# Tuning a helical minibinder against a DUF192 protein

The starting design was an 80-residue minibinder, modelled with two of its helices lying against a DUF192 domain-containing protein from Methanobrevibacter.

Target sequence: MEIINRNNSKRIRLADSYFKRLKGLMFIKDIDYGLLIETSISSDIHTCFMRFPVDVYFIKDSLIFDKATLNPWSFYKPCKKADFVLEFKKDDFKIRKEDEISIIRNNQEYLKASRK

Starting design: NDDDDDEADQLRFLLEVARELVRLMAAAAEDPDDPDVRRKRANARILARYLLRFLRENFDPDDEEVREITRLLRRVVRAR

Backbone model:
């Protein structure tokens, strides 16, 4: 699974179960991939036991409507419930205003979103 | 479920998290007024409450591993 922004791409992993969402990136010393979270009832994010700060993007209806940079041992509640949450190691993959990202799974578009 | 999602693997991970939270609360008691320590303790309690809810909703409360994890997490929530 891969995210594309302009000419840049990065491998991403999917968290599509309650346990995968809870576990997230806990205890991992470093990553070179992003994490895409399919939310259920809540899109609140924790960074307990994380070893690095993260950039977090919140997506609803093909829109990135909120962004936070979180240090380890933080909780963050987005301004509204997101359908997807996208996490990168801080500064590792930038999504700027006016950018459109595409997430590709099995050579098919899984998700497209714009940041306005 | 895959290997990361099977019940035994989940309980093993939750037990390790619970043990680490207990260790964190014990270590933090040495300098309780440090702002970073206070923040970690507060967030450890929040995580412990989330984990208690996860256990209640997804596992048998009579399972011995669930009981042990629950006991550890309650210590975290109740620590000063």
């Amino acid at each position: 699974m891969e995210i594309i922004n302009r000419n840049n791409s990065k491998r991403i992993r999917l968290a599509d179960s309650y346990f995968k969402r809870l576990k997230g990136l806990m205890f991992i010393k470093d990553i070179d991939y992003g994490l895409l979270i399919e939310t259920s009832i809540s899109s609140d994010i924790h960074t307990c036991f994380m070893r690095f700060p993260v950039d977090v993007y919140f997506i609803k209806d093909s829109l990135i409507f909120d962004k936070a940079t979180l240090n380890p041992w933080s909780f963050y509640k987005p301004c509204k419930k997101a359908d997807f949450v996208l996490e990168f190691k801080k500064d590792d993959f930038k999504i700027r205003k006016e950018d459109e990202i595409s997430i590709i799974r099995n050579n098919q578009e899984y998700l497209k979103a714009s940041r306005k | 479920n895959d290997d990361d999602d099977d019940e035994a693997d989940q309980l093993r991970f939750l037990l390790e998290v619970a043990r680490e939270l207990v260790r964190l609360m014990a270590a933090a008691a040495e300098d309780p007024d440090d702002p970073d320590v206070r923040r970690k303790r507060a967030n450890a309690r929040i995580l412990a409450r989330y984990l208690l809810r996860f256990l209640r909703e997804n596992f048998d409360p009579d399972d011995e591993e669930v009981r042990e994890i629950t006991r550890l997490l309650r210590r975290v929530v109740r620590a000063r």

The binder's first helix ran past the target's Phe19, Lys23, Met26, Phe27 and Phe49 to Trp73. Its second helix came back from Trp73 and Phe75, across Cys48 and Phe49, to Leu22 and Tyr18. The site was thus rich in aromatic rings, some on a short helix and others on loops. All structures and effects on binding described here come from computer prediction, not from laboratory tests.

Design 1. The first mutation was serine in place of the binder's Leu21, which had rested against the target's Phe49. Predicted affinity was higher, and this became the best design so far. Serine only grazed Phe49, while the binder's Glu16 and Glu20 both reached the target's Phe27. A smaller side chain may have let the helix settle closer to that ring.

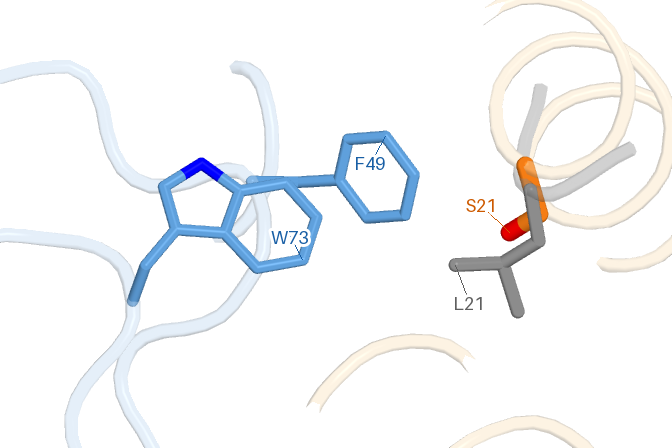
Serine in place of Leu21 near the target's Phe49 and Trp73, with the old side chain gray, the new one orange and target residues blue. These views use one predicted model apiece and draw its polar contacts as dashes; only those that persist from model to model count as bonds in the text.

Design 2. Methionine went in place of Ser21, which had only brushed the target's Phe49. Predicted binding was reduced, so serine stayed. Methionine met Phe49, but the binder's Leu47 lost that ring and both new contacts with the target's Phe27 disappeared. Bulk here seemed to come at the expense of neighboring contacts.

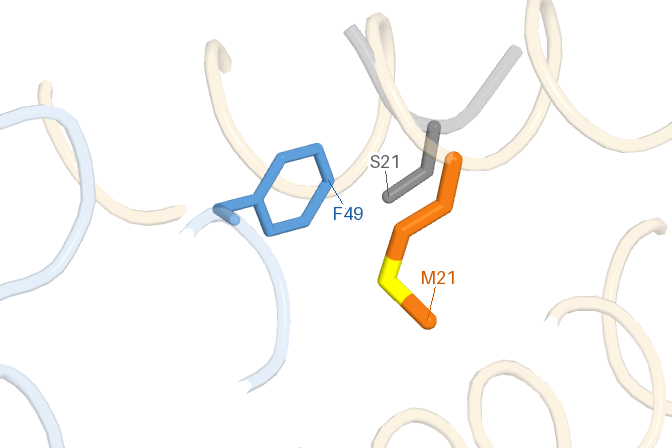
Methionine in place of Ser21, with the target's Phe49.

Design 3. Valine in place of Ile46 came with asparagine in place of Phe54. Ile46 had touched the target's Phe75, and Phe54 its Tyr18, Phe19 and Leu22. Predicted binding was essentially unchanged, and neither was kept. Valine still reached Phe75, while asparagine hydrogen-bonded to Tyr18, perhaps offsetting the lost ring.

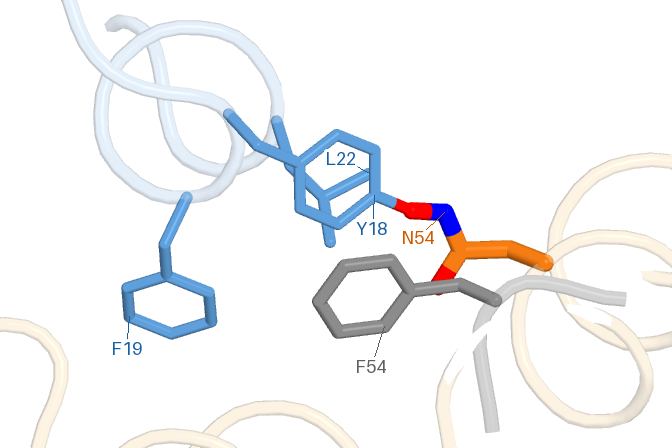
Asparagine in place of Phe54, with the target's Tyr18, Phe19 and Leu22.

Design 4. Asparagine was tried in place of Asp2, a binder loop residue that skimmed the target's Lys20. The score was about level, and aspartate remained. Asparagine found no steady partner, suggesting that this end of the chain contributed little.

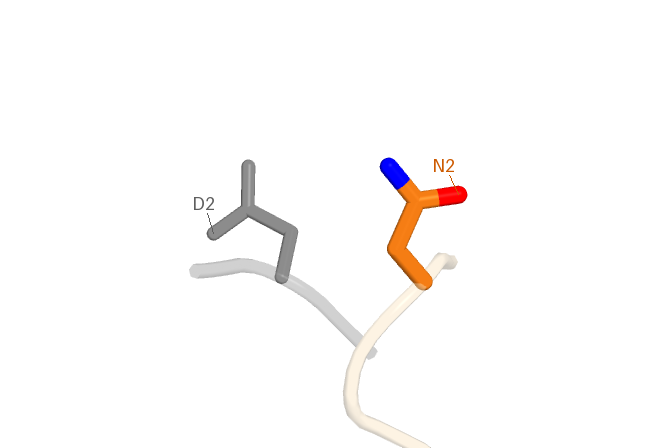
Asparagine in place of Asp2, with the old binder laid onto the new pose and no target residue close enough to draw.

Design 5. This design had leucine in place of Ser21, arginine in place of Glu30 and lysine in place of Asn43. Ser21 had grazed the target's Phe49, Glu30 had no steady contact, and Asn43 had touched the target's Phe75 and hydrogen-bonded to its Trp73 backbone. The set was inferior by the score and was dropped. Lysine kept that bond, but the binder's Arg39 lost its own. Glu16 again left the target's Phe27, consistent with crowding at position 21, though no single mutation could be blamed.

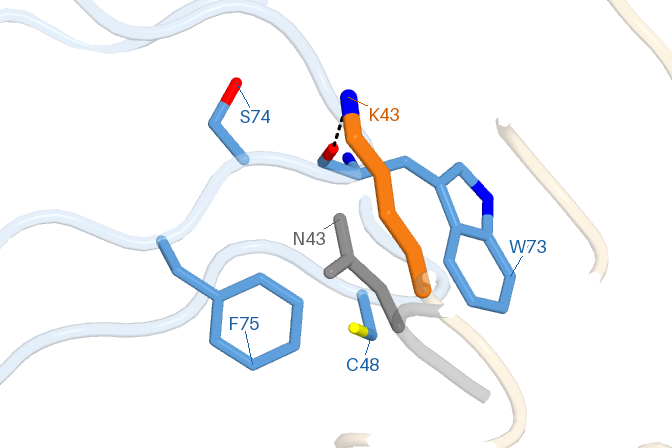
Lysine in place of Asn43, with the target's Cys48, Trp73, Ser74 and Phe75.

Design 6. Serine in place of Asp5 was paired with glutamate in place of Leu47. Asp5 had touched the target's Phe19 and formed a salt bridge with its Lys23; Leu47 had covered its Cys48 and Phe49. Predicted affinity was lower, and both were discarded. Serine made no lasting contact, and glutamate met only the target's His46. Losing either the charge pair or the nonpolar packing could have been responsible.

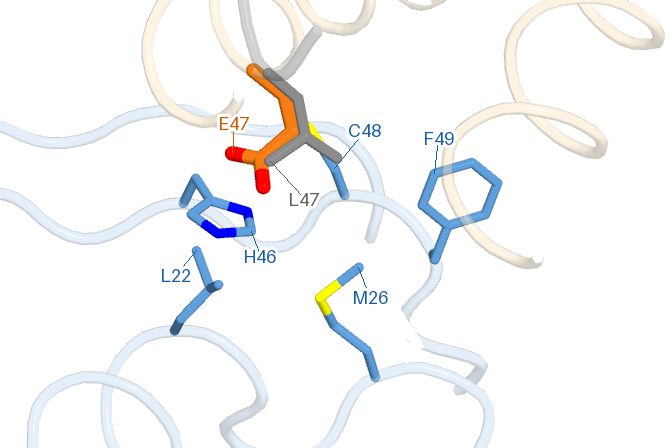
Glutamate in place of Leu47, with the target's Leu22, Met26, His46, Cys48 and Phe49.

Design 7. Next came leucine in place of Lys40, which lay against the target's Trp73, and aspartate in place of Leu47, the partner of its Cys48 and Phe49. The result was a large predicted loss, and the pair was set aside. The model could not place the binder reliably. Burying a charge at position 47 was a plausible cause, but the Lys40 mutation may have contributed.

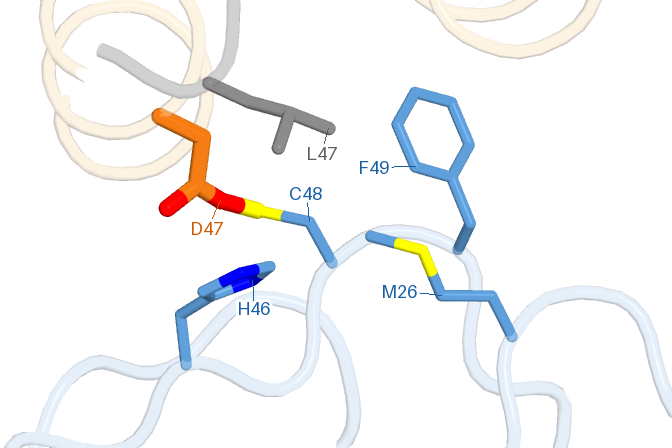
Aspartate in place of Leu47, with the target's Met26, His46, Cys48 and Phe49.

Design 8. Leucine went in place of Glu16, which leaned on the target's Phe27. Predicted binding was improved, and the mutation was carried forward. Leucine kept the same partner, and its hydrocarbon side chain probably suited the ring better than a carboxylate did. The binder's Asp4 also gained a salt bridge to the target's Lys23.

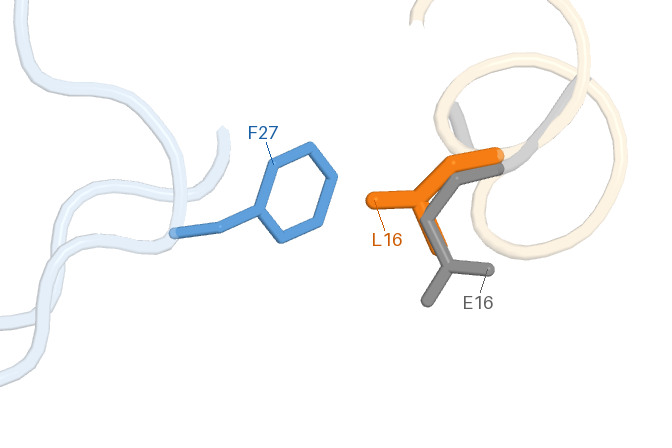
Leucine in place of Glu16, with the target's Phe27.

Design 9. Tryptophan in place of Phe13 was combined with glutamine in place of Asn43 and threonine in place of Leu47. On the target, Phe13 had contacted Phe19, Lys23, Met26 and Phe27; Asn43 the Trp73 backbone; and Leu47 His46, Cys48 and Phe49. Predicted affinity was far lower, and none was retained. Tryptophan exchanged Phe27 for Leu22, glutamine packed without the hydrogen bond, and threonine hardly reached the target. Disturbing two central hydrophobic positions at once may explain the size of the drop.

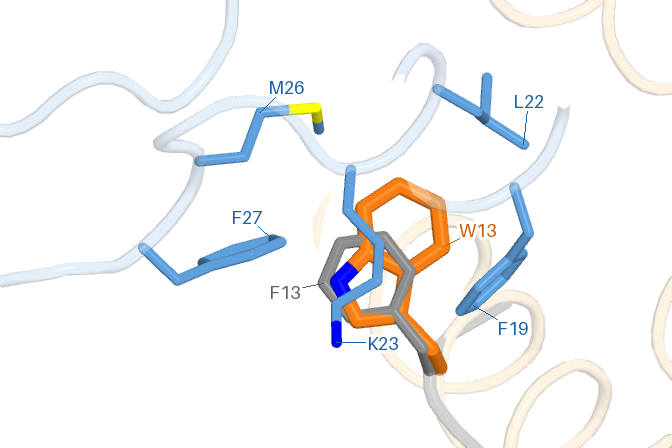
Tryptophan in place of Phe13, with the target's Phe19, Leu22, Lys23, Met26 and Phe27.

Design 10. The mutations were leucine in place of Phe13, glutamine in place of Arg39 and aspartate in place of Glu57. Phe13 had spanned the target's Phe19, Lys23, Met26 and Phe27, Arg39 had hydrogen-bonded to its Trp73 backbone, and Glu57 had brushed its Tyr18. This was a predicted loss, so the best design so far stood. Leucine missed Met26, glutamine lost the bond and aspartate had no steady partner. The first two changes looked costlier, but their effects could not be separated.

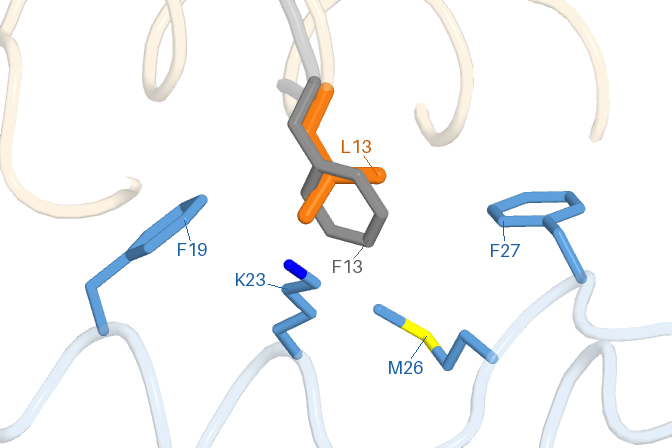
Leucine in place of Phe13, with the target's Phe19, Lys23, Met26 and Phe27.

Design 11. Tyrosine was put in place of Phe13, amid the target's Phe19, Lys23, Met26 and Phe27. Predicted binding held steady, and phenylalanine stayed. Tyrosine kept all those partners, so the shared ring apparently mattered more than the added hydroxyl.

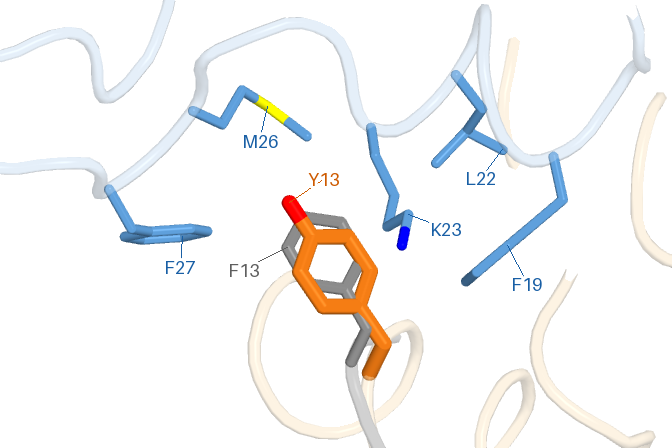
Tyrosine in place of Phe13, with the target's Phe19, Leu22, Lys23, Met26 and Phe27.

Design 12. Leucine in place of Val17 accompanied tryptophan in place of Phe54. Val17 had touched the target's Met26, Phe27 and Phe49, and Phe54 its Tyr18 and Leu22. The design was inferior by the score and went no further. Leucine kept its partners, while tryptophan traded Leu22 for Phe19. The binder's Asn43 lost its hydrogen bond and Leu47 left the target's Cys48, as though the added bulk had shifted the second helix.

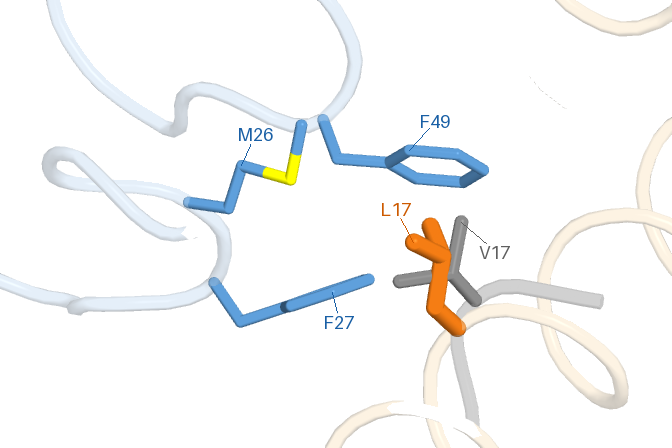
Leucine in place of Val17, with the target's Met26, Phe27 and Phe49.

Design 13. Lysine went in place of Leu24, which sat against the target's Trp73. Predicted binding was sharply reduced, and leucine was retained. No trustworthy pose emerged, leaving the new contacts unknown. A charged side chain probably could not supply the nonpolar surface that Trp73 had rested on.

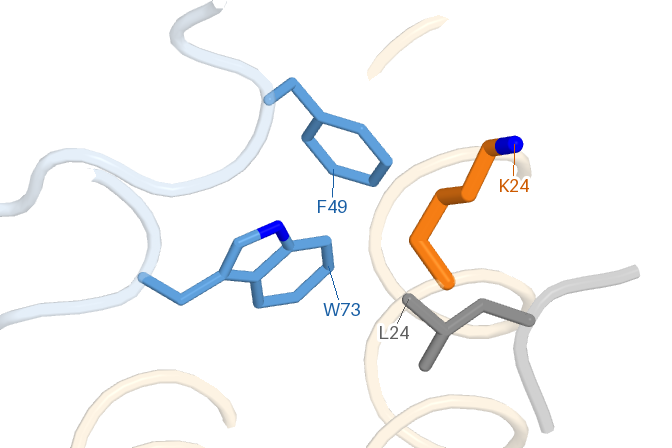
Lysine in place of Leu24, with the target's Phe49 and Trp73.

Design 14. Valine in place of Phe54 was joined by histidine in place of Asn58. Phe54 had contacted the target's Tyr18 and Leu22, while Asn58 only skimmed Tyr18. Predicted affinity was higher, and both were adopted. Valine kept both partners, histidine lay against Tyr18, and the binder's Phe13 gained Leu22. The salt bridge to the target's Lys23 passed from Asp4 to Asp5. The pair may have fitted around Tyr18 more snugly, though neither was tested alone.

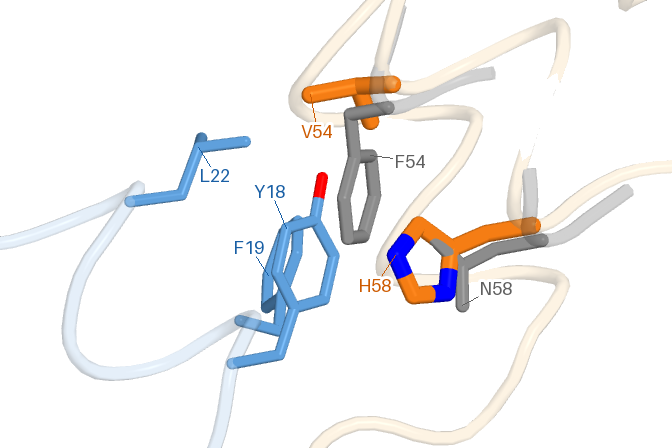
Valine in place of Phe54 and histidine in place of Asn58, with the target's Tyr18, Phe19 and Leu22.

Design 15. Phenylalanine was tried in place of Tyr50, a neighbor of the target's Leu22. Predicted binding was about the same, and tyrosine remained. The ring still met Leu22, suggesting that the hydroxyl was dispensable.

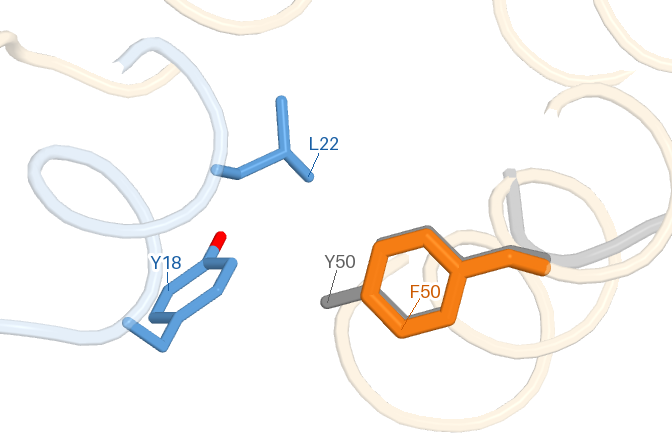
Phenylalanine in place of Tyr50, with the target's Tyr18 and Leu22.

Design 16. Phenylalanine went in place of Leu16, beside the target's Phe27. The score showed no real change, so leucine was kept. The contact persisted, and either nonpolar side chain seemed sufficient to cover the ring.

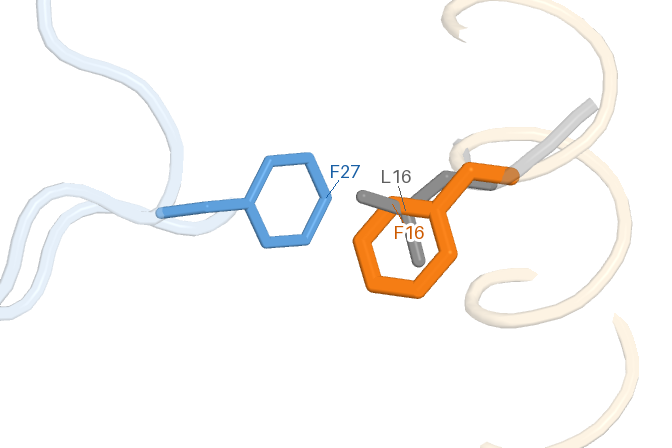
Phenylalanine in place of Leu16, with the target's Phe27.

Design 17. Leucine in place of Phe13 returned, this time alone. Phe13 now touched the target's Phe19, Leu22, Lys23, Met26 and Phe27. Predicted affinity was much lower, and the mutation was rejected. Leucine fell short of Leu22, and the binder's Leu14 and Val54 lost that residue too. The aromatic ring likely filled space that held the surrounding packing together.

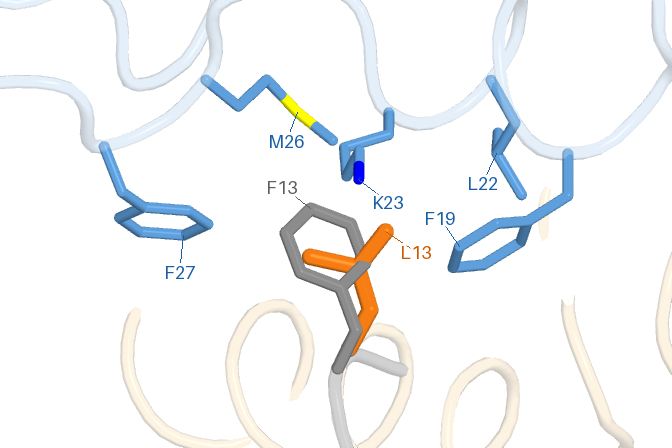
Leucine in place of Phe13, with the target's Phe19, Leu22, Lys23, Met26 and Phe27.

Design 18. Leucine was put in place of Asn43, which hydrogen-bonded to the backbone of the target's Trp73. A predicted gain followed, making this the best design so far. Leucine gave up the bond and nestled against the target's Cys48, Trp73 and Ser74. Nonpolar packing appeared to be worth more here, perhaps because the binder's Arg39 still bonded to that backbone.

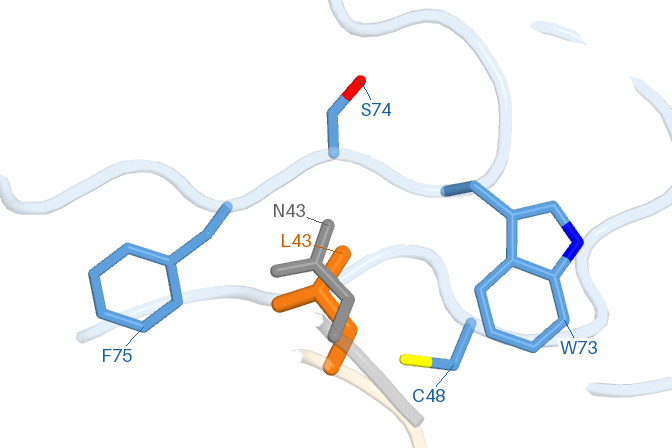
Leucine in place of Asn43, with the target's Cys48, Trp73, Ser74 and Phe75.

Design 19. This design carried alanine in place of Met25, tyrosine in place of Ile46 and valine in place of Leu51. Only Leu51 had made steady contact, with the target's Leu22. The combination was superior by the score and was kept. Tyrosine reached the target's Phe75, valine drew back from Leu22, and alanine stayed out of the interface. The new pairing of rings was a plausible contributor, but it was not isolated.

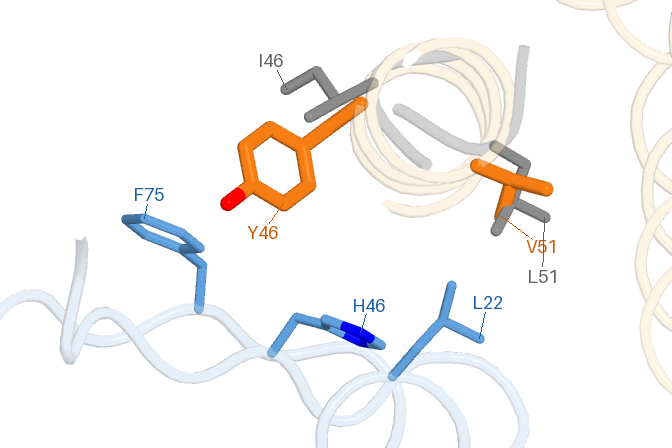
Tyrosine in place of Ile46 and valine in place of Leu51, with the target's Leu22, His46 and Phe75.

Design 19 was the best overall, with a confidently modelled interface and far higher predicted affinity than the start. It differed from the starting binder by Leu16, Ser21, Ala25, Leu43, Tyr46, Val51, Val54 and His58.

Final design: NDDDDDEADQLRFLLLVARESVRLAAAAAEDPDDPDVRRKRALARYLARYVLRVLREHFDPDDEEVREITRLLRRVVRAR

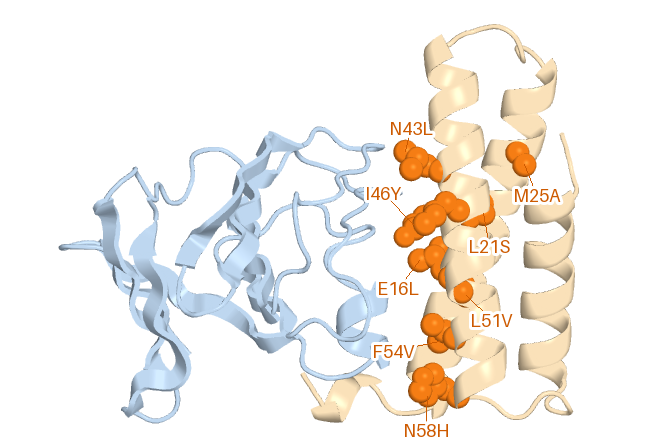
The whole final complex, with the target pale blue, the binder pale orange and the side chains that differ from the start as orange spheres.

For this target, the predictions favored a largely nonpolar binder face. On the first helix, that meant phenylalanine or tyrosine at position 13 among the target's Phe19, Lys23, Met26 and Phe27, leucine or phenylalanine at 16 against its Phe27, a small residue at 21, and leucine at 24 against its Trp73. On the second helix, they favored leucine at 43 beside the target's Trp73, leucine at 47 over its Cys48 and Phe49, and either tyrosine or phenylalanine at 50 against its Leu22.

The binder's Tyr46 by the target's Phe75, and its Val54 and His58 by the target's Tyr18, were supported only in combination. The best model also retained polar links from the binder's Asp5 to the target's Lys23 and from Arg39 to the target's Trp73 backbone.

The predictions argued most clearly against leucine at binder position 13, lysine at 24 and bulk at 21. Charged or polar residues at 47 also looked worth avoiding, although each was tested alongside other mutations.